Replacements in a minibinder against a bacterial peroxiredoxin

The target was thioredoxin-dependent peroxiredoxin from a Verrucomicrobiota bacterium.

Target sequence: MNTTTLTAGDAAPDFSGTAVGAEFAEGKPFQLRDYFGEQIVLYFYPQDHTPGCTAQACKLRDAWAEFGSRANLFGISTDSPESHRAFIELNSLPFPLISDTRKSIVRAYGVWMEEPEGGKGDPFRTERTTFVIAPEGRIKTILRKVDPYTHDRLLLEALYS

Starting binder sequence: QRFSRRAAQRVINYSRQAIKEHQQFQQQLQQGQLQHLSQQQQQQRQQHLRERQEGAERELERILQDFRDRGDREQERIVRDQLEAIRRVIHQ

Here is the predicted structure of the unmutated complex.
């Protein structure tokens, strides 16, 4: 059960982890506060290699010039760094992915959800939620439970505002 | 819009990757290495590569103008050089 609820204006929880891809290459340490000073996007998604998560990532890739010019963007899931490397390579993703295998980041951001009994048998999953963090480290916008096929348009609008 | 040097670098890196992917795709075509793709799939891949190139061009133009307006001549030159590089690919 997730009891943490973040809202716009809250300080973004700092965290460390492993980032893969882009300037992080095969993997290196990540600390969120090192990237304050510009807009940061943390987009949480359920799982590498699934159709919705692939479509979401590829739409960001296809418009990367606009996203990369406006924010430092990181995708986050509970998949391993090895899974992230394959996902990045298969889809030519130009942005890094953060591996949260211990689920500490998804819990800190309140996006680790318990599925109702009678679902598809997986009792827990990452909610598809995106946080836009202002340069000073406070949450500007939260896009909760986003449709992966329209996420790119909603995010771009949030980055312009 | 004002662009940070880090944001400019992210778009420059993306533009360099788009050029590399274009060159790799052209080499694969020349060497017959795309027979696992239909003609329609090859055309779709070409179109996606073109759209990424043109997106990079548009953002590099905006970034160039911003650095020019601010008098950042070092960054202006760096961005201008990359803009010229992507334009040569688009013109092919």
């Amino acid at each position: 059960m997730n009891t943490t609820t973040l809202t716009a204006g809250d300080a973004a929880p700092d965290f460390s982890g492993t980032a893969v891809g882009a300037e992080f290459a095969e993997g290196k340490p990540f600390q969120l506060r090192d990237y304050f000073g510009e807009q940061i996007v943390l987009y949480f998604y359920p799982q590498d290699h699934t159709p919705g998560c692939t479509a979401q990532a590829c739409k960001l890739r296809d418009a990367w010039a606009e996203f990369g010019s406006r924010a430092n963007l990181f995708g986050i899931s509970t998949d391993s760094p090895e899974s992230h490397r394959a996902f990045i390579e298969l889809n030519s993703l130009p942005f890094p992915l953060i591996s949260d295998t211990r689920k500490s980041i998804v819990r800190a951001y309140g996006v680790w959800m318990e599925e109702p009994e009678g679902g598809k048998g997986d009792p827990f999953r990452t909610e598809r939620t995106t946080f836009v963090i202002a340069p000073e480290g406070r949450i500007k916008t939260i896009l909760r439970k986003v449709d992966p096929y329209t996420h790119d348009r909603l995010l771009l609008e949030a980055l312009y505002s | 819009q004002r662009f940070s040097r880090r944001a400019a670098q992210r778009v420059i890196n993306y533009s360099r990757q788009a050029i590399k992917e274009h060159q790799q795709f052209q080499q694969q075509l020349q060497q017959g290495q795309l027979q696992h793709l239909s003609q329609q799939q090859q055309q779709q891949r070409q179109q996606h590569l073109r759209e990424r190139q043109e997106g990079a061009e548009r953002e590099l133009e905006r970034i160039l103008q911003d650095f020019r307006d601010r008098g950042d001549r070092e960054q202006e030159r760096i961005v201008r050089d990359q803009l010229e590089a992507i334009r040569r690919v688009i013109h092919q």

All structures and effects on binding described here were computed, not observed in experiments.

The first trial combined Arg10Asn and Gln17Met in the binder's first helix, and it was predicted to impair binding. Arg10 had formed a salt bridge with the target's Glu38, hydrogen bonded to the backbone of Gly68 and Ala71, and rested against Gly68 and Asn72. Asparagine, shorter and uncharged, held on to Gly68 alone. Met17 reached the target's Ser92 and Pro94, where glutamine had made no lasting contact, but that apparently did not make up for the loss. The starting design remained the running best.

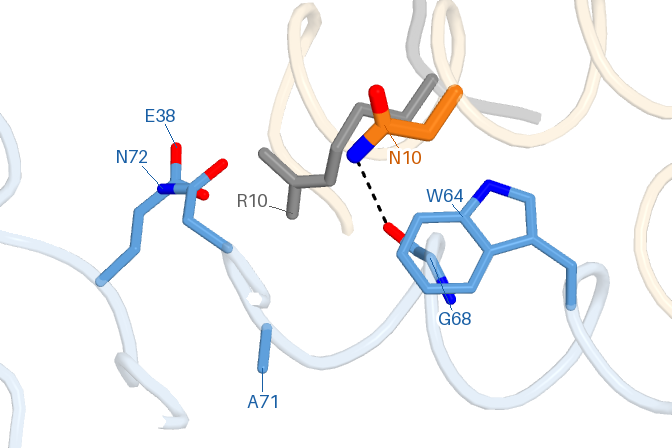
Arg10Asn with the target's Glu38, Trp64, Gly68, Ala71 and Asn72, showing the old side chain in gray, the new one in orange and the target's residues in blue. Only one of the repeated predictions is pictured each time, with dashes for its possible hydrogen bonds; the text follows the consensus of the predictions, so the two can differ.

The second trial paired Arg10Asn with Ala85Leu, and this too was predicted to impair binding. Again Asn10 kept only Gly68. Position 85, in the binder's third helix, had no stable contact with the target before or after. The binder's Tyr14 gained a hydrogen bond to the backbone of the target's Asp62, but the loss of arginine's reach and charge probably mattered more.

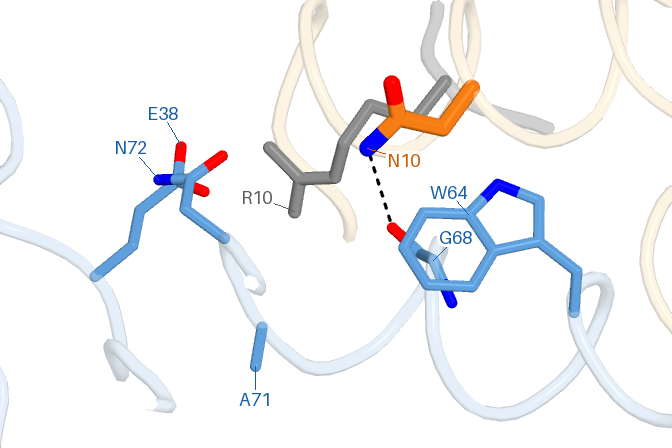
Arg10Asn with the target's Glu38, Trp64, Gly68, Ala71 and Asn72.

Next came Ala7Val in the first helix and Ile63Leu in the second, which were predicted to impair binding severely. Ala7 had sat against the target's Ser69, and Ile63 had just grazed the same residue. The variant could not be placed on the target reliably, so its contacts were unknown. Perhaps the branched valine needed more room than alanine's methyl group had occupied, though the leucine could also have contributed.

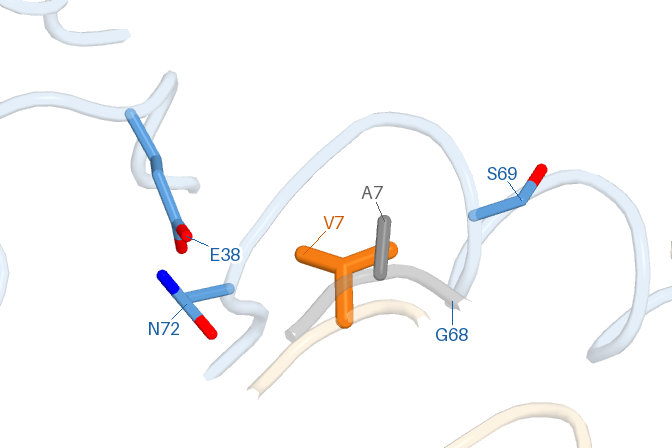
Ala7Val with the target's Glu38, Gly68, Ser69 and Asn72.

With Ala7Gln and Arg10Tyr, the prediction was again a large impairment, and no dependable pose emerged. Glutamine put a longer side chain where alanine had met the target's Ser69, while tyrosine lacked the positive charge that had paired with Glu38. Either replacement might have dislodged the first helix.

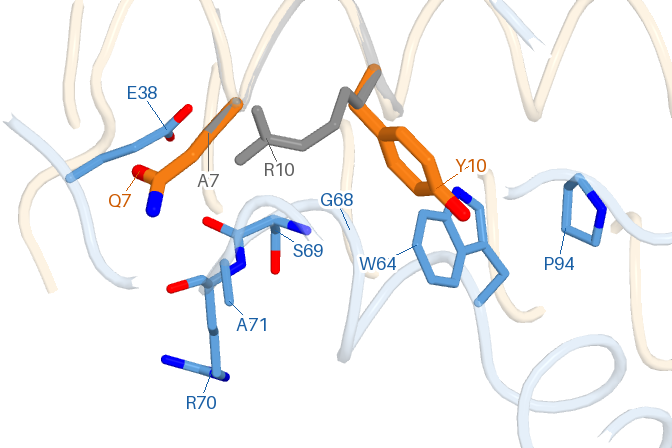
Arg10Tyr and Ala7Gln, laid onto the earlier design's pose, with the target's Glu38, Trp64, Gly68, Ser69, Arg70, Ala71 and Pro94.

The fifth trial, Arg6Glu with Glu59Tyr, was predicted to impair binding greatly. Arg6, in the first helix, had lightly brushed the target's Asp34 and Glu38, so a glutamate there might have been repelled. Glu59, in the second helix, had lain against the target's Ala65 and Glu66 and hydrogen bonded to Ser69, and an aromatic ring may have been too bulky for that spot. With no trustworthy pose, both explanations remained guesses.

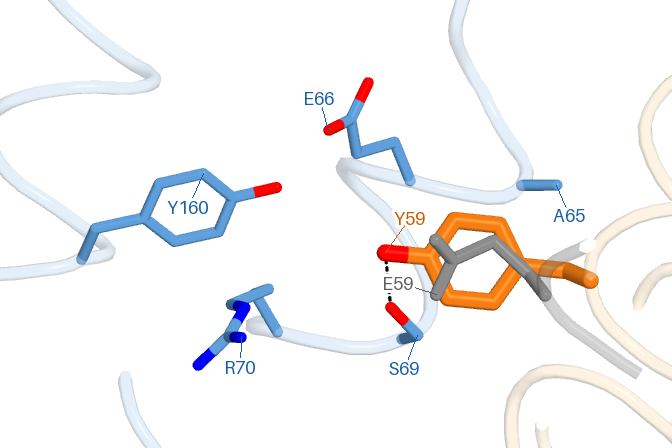
Glu59Tyr with the target's Ala65, Glu66, Ser69, Arg70 and Tyr160.

Gln17Asp and Ile63Glu followed, and together they were predicted to impair binding. Position 17 had no persistent contact in either form, and Glu63 lost isoleucine's faint touch on the target's Ser69. Such small contact changes did not explain the result.

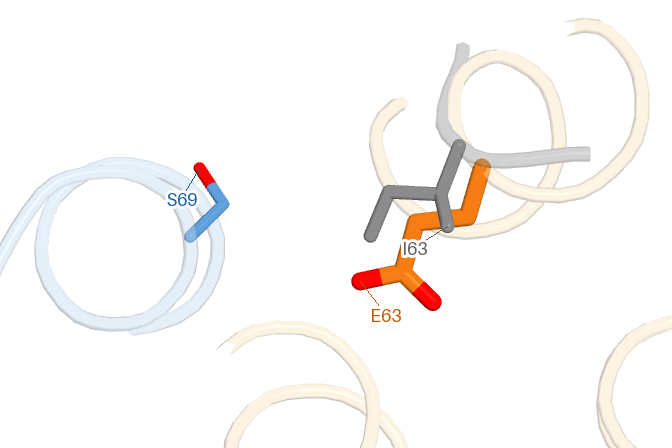
Ile63Glu with the target's Ser69.

In the seventh trial, Tyr14Asn and Arg62Glu were predicted to impair binding sharply. Tyr14, in the first helix, had packed against the target's Trp64, Ala65 and Pro94 and hydrogen bonded to the backbone of Arg61. Asparagine offered far less surface for that job. The binder's Arg62, in the second helix, had been close to the target's Arg70, so reversing its charge looked favorable in principle. The model found no convincing arrangement, however, and the two effects could not be separated.

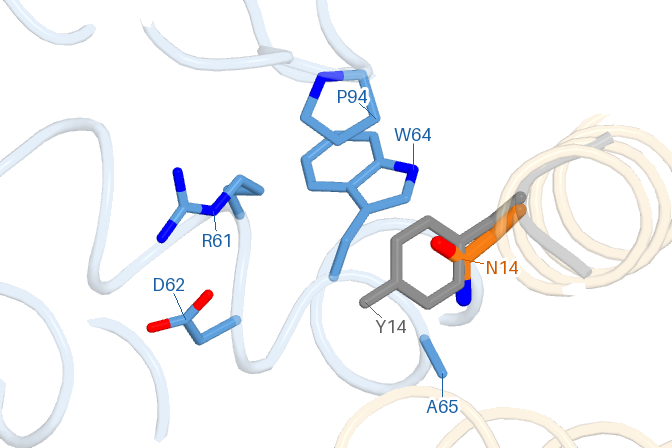
Tyr14Asn, laid onto the earlier design's pose, with the target's Arg61, Asp62, Trp64, Ala65 and Pro94.

The eighth trial brought Arg10Lys and Arg62Asn, a pair predicted to impair binding. Lysine kept the backbone hydrogen bonds to the target's Gly68 and Ala71 and formed one with Asn72, but it made no salt bridge with Glu38. Asn62 removed the like charge beside the target's Arg70 while hardly touching it. The binder's Tyr14 and Arg52 also picked up contacts with the target's Asp62. The result suggested that positive charge alone was not enough at position 10, where arginine's broad guanidinium group could serve several partners at once.

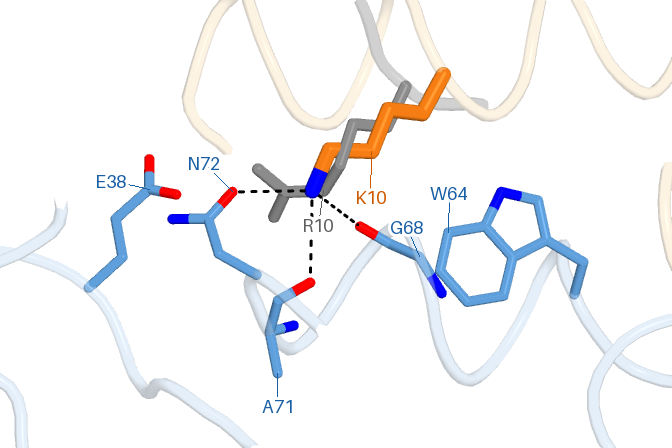
Arg10Lys with the target's Glu38, Trp64, Gly68, Ala71 and Asn72.

Tyr14Asn then returned alongside Lys20Arg, and the combination was predicted to impair binding. Asn14 still touched the target's Trp64 but lost Ala65, Pro94 and the hydrogen bond to Arg61. Position 20, further along the first helix, did not engage the target with either side chain, so the missing ring was the likelier cause.

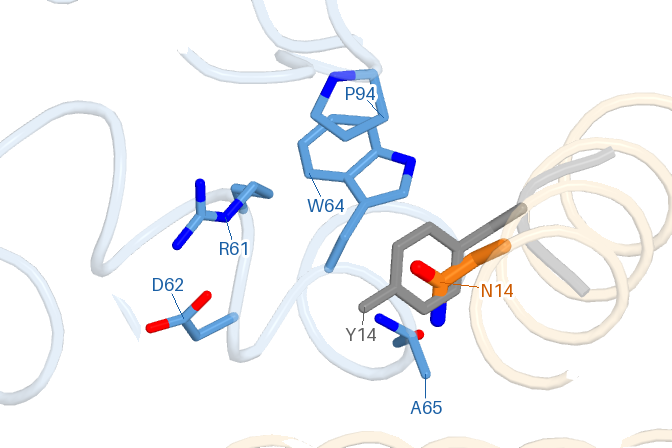
Tyr14Asn with the target's Arg61, Asp62, Trp64, Ala65 and Pro94.

For Phe3Ile with Tyr14Lys, the predicted impairment was large, and the binder's placement became uncertain. Phe3, in the loop before the first helix, had leaned on the target's Ser69. Both aromatic contacts were thus altered at once, and lysine also brought a positive charge toward a largely nonpolar patch near the target's Arg61. Neither replacement could be singled out.

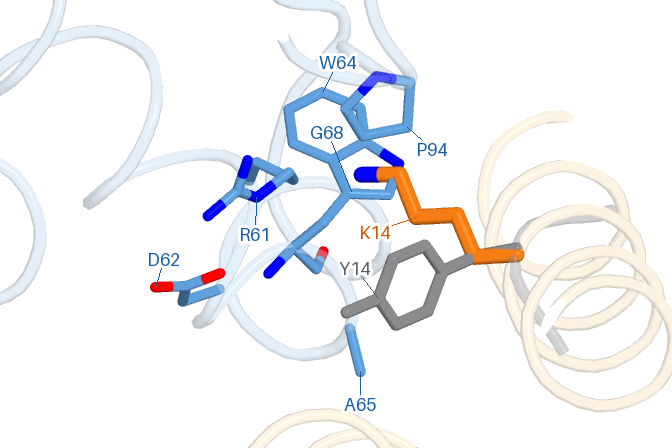
Tyr14Lys, laid onto the earlier design's pose, with the target's Arg61, Asp62, Trp64, Ala65, Gly68 and Pro94.

The eleventh trial joined Arg10Lys to Ile63Gly and was predicted to impair binding. As before, lysine kept the backbone hydrogen bonds but missed the target's Glu38. Glycine gave up the marginal contact with Ser69 and may have loosened the second helix. New hydrogen bonds, from the binder's Tyr14 to the Asp62 backbone and from its Arg62 to Ser69, evidently did not compensate.

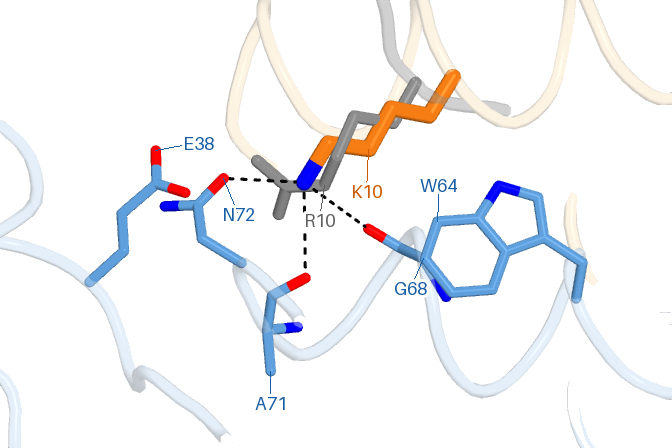
Arg10Lys with the target's Glu38, Trp64, Gly68, Ala71 and Asn72.

Arg52Val and Glu59Asp, both in the second helix, were predicted to impair binding drastically. Valine removed a positive charge that had been near the target's Arg61, which might have seemed helpful. Aspartate, though, kept the negative charge that had faced the target's Glu66 while shortening the side chain that had reached Ala65 and Ser69. No reliable pose was available to test that reading. The running best was still the starting design.

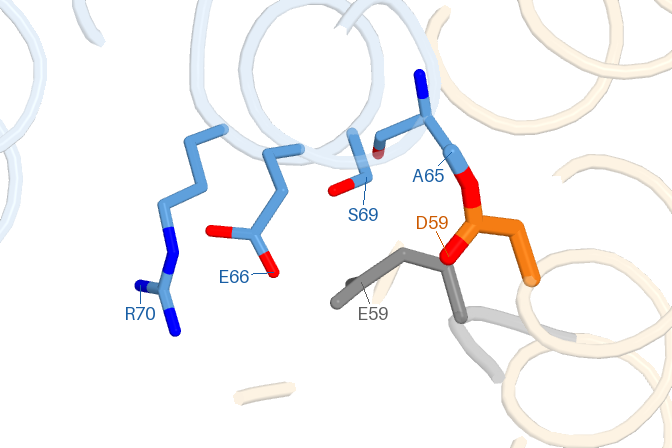
Glu59Asp with the target's Ala65, Glu66, Ser69 and Arg70.

The thirteenth trial combined Glu59Ile and Arg62Glu, and it was predicted to improve binding. Isoleucine gave up the hydrogen bond to the target's Ser69 but still packed against Ala65 and Glu66, now without a like charge. The binder's Glu62 formed a salt bridge with Arg70, turning a probable repulsion into an attraction. The binder's Gln1 and Phe3 also settled against Arg70, while Arg10 stopped packing against Gly68. Better charge matching was a plausible explanation, though neither replacement was tested alone, and Arg62Glu had fared badly beside Tyr14Asn. This variant became the running best, with both replacements carried forward.

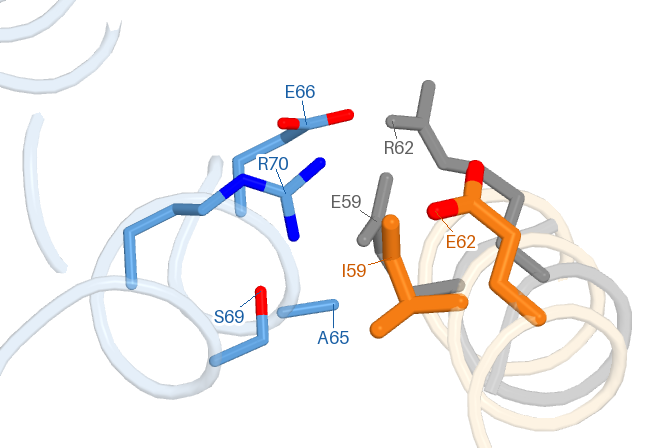
Glu59Ile and Arg62Glu with the target's Ala65, Glu66, Ser69 and Arg70.

On that design, Gly55Leu and Ala56Ile in the second helix were predicted to improve binding. Gly55 had scarcely reached the target's Ala65, whereas leucine packed against both Ala63 and Ala65, small nonpolar residues that suit a hydrophobic neighbor. Ile56, like the alanine before it, only skimmed Ala65. The binder's Arg52 also no longer sat close to the target's Arg61. The contacts pointed to Leu55, and replacing glycine may have steadied the helix too, but the credit belonged to the pair. Both were kept in the new running best.

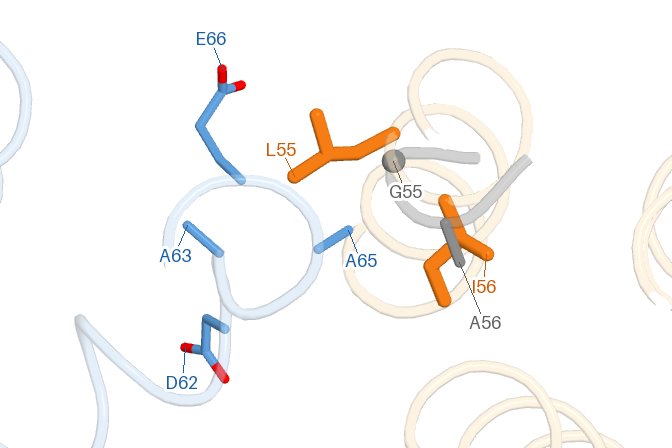
Gly55Leu and Ala56Ile with the target's Asp62, Ala63, Ala65 and Glu66.

Tyr14Asn with His48Asn was predicted to leave binding about unchanged. Asn14 kept the target's Trp64 and hydrogen bonded to the backbone of Ala65, but lost tyrosine's packing against Ala65 and Pro94 and its bonds to the backbone of Arg61 and Asp62. In the second helix, Asn48 lost histidine's contact with the target's Asp62. The binder's Arg52 now rested on that residue, though it was again near Arg61. The contacts did not fully explain this tolerance; perhaps the remodelled second helix made the tyrosine less important. The running best stayed as it was.

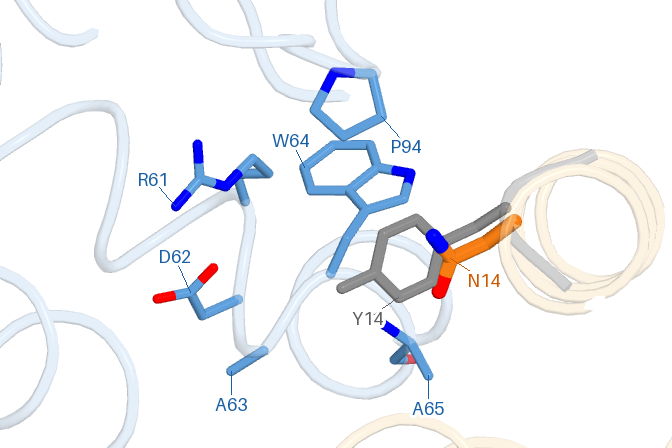
Tyr14Asn with the target's Arg61, Asp62, Ala63, Trp64, Ala65 and Pro94.

Then Ala7Leu and Glu62Asp were predicted to impair binding severely. Leucine touched the target's Glu38 and Arg70 as well as Ser69, but the shorter aspartate lost the salt bridge with Arg70, and the binder's Gln1 lost its hold on that residue too. Arg10 gave up its salt bridge with Glu38 and packed against Trp64 and Gly68, while Arg6 paired with Glu38 instead. The larger side chain at position 7 may have displaced its neighbors, so that extra packing came at the expense of better interactions.

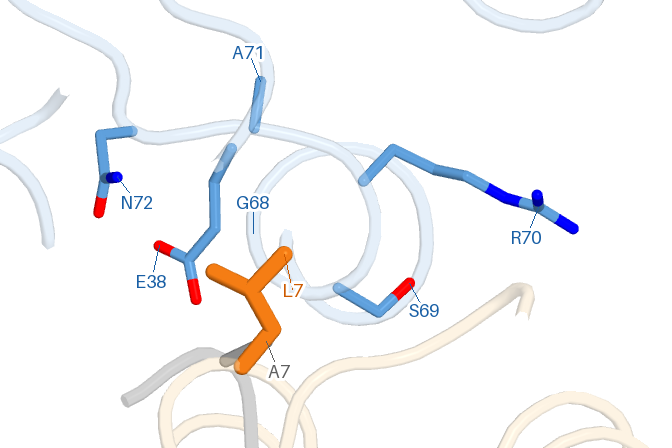
Ala7Leu with the target's Glu38, Gly68, Ser69, Arg70, Ala71 and Asn72.

The overall best was the design from the fourteenth trial, carrying Gly55Leu, Ala56Ile, Glu59Ile and Arg62Glu. It was predicted to improve binding greatly over the start, and its modelled interface was confident.

Final binder sequence: QRFSRRAAQRVINYSRQAIKEHQQFQQQLQQGQLQHLSQQQQQQRQQHLRERQELIERILEEILQDFRDRGDREQERIVRDQLEAIRRVIHQ

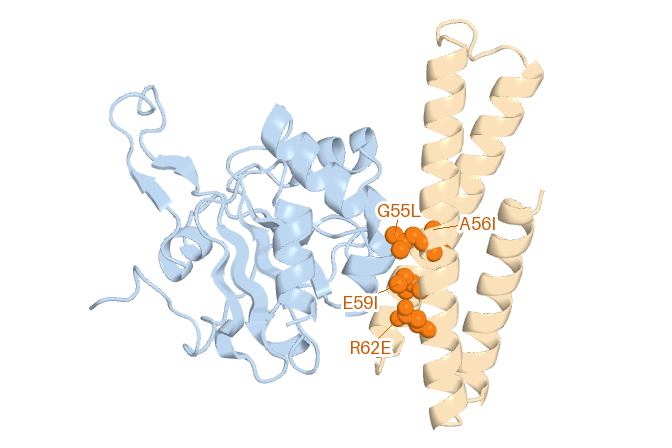
The whole final complex, with the target in pale blue, the binder in pale orange and the side chains that differ from the start as orange spheres.

For this target, the predictions favored two binder helices covering the largely helical stretch from Arg61 to Arg70. On the first helix, they favored arginine at position 10, reaching the target's Glu38 and the backbone of Gly68 and Ala71, and a small alanine at position 7 against Ser69, flanked by the binder's Phe3 and Val11. Tyrosine at position 14 covered the target's Trp64, Ala65 and Pro94, although asparagine was tolerated in one variant with the improved second helix. On that helix, the predictions favored aliphatic side chains at positions 55 and 59 over the target's Ala63, Ala65 and Glu66, and a glutamate at position 62, long enough to pair with Arg70.

Because replacements always came in pairs, the warnings were inferences too. The predictions argued against enlarging position 7, giving up arginine at 10, putting tyrosine or aspartate at 59, shortening the glutamate at 62, and leaving like charges facing the target's Glu66 and Arg70.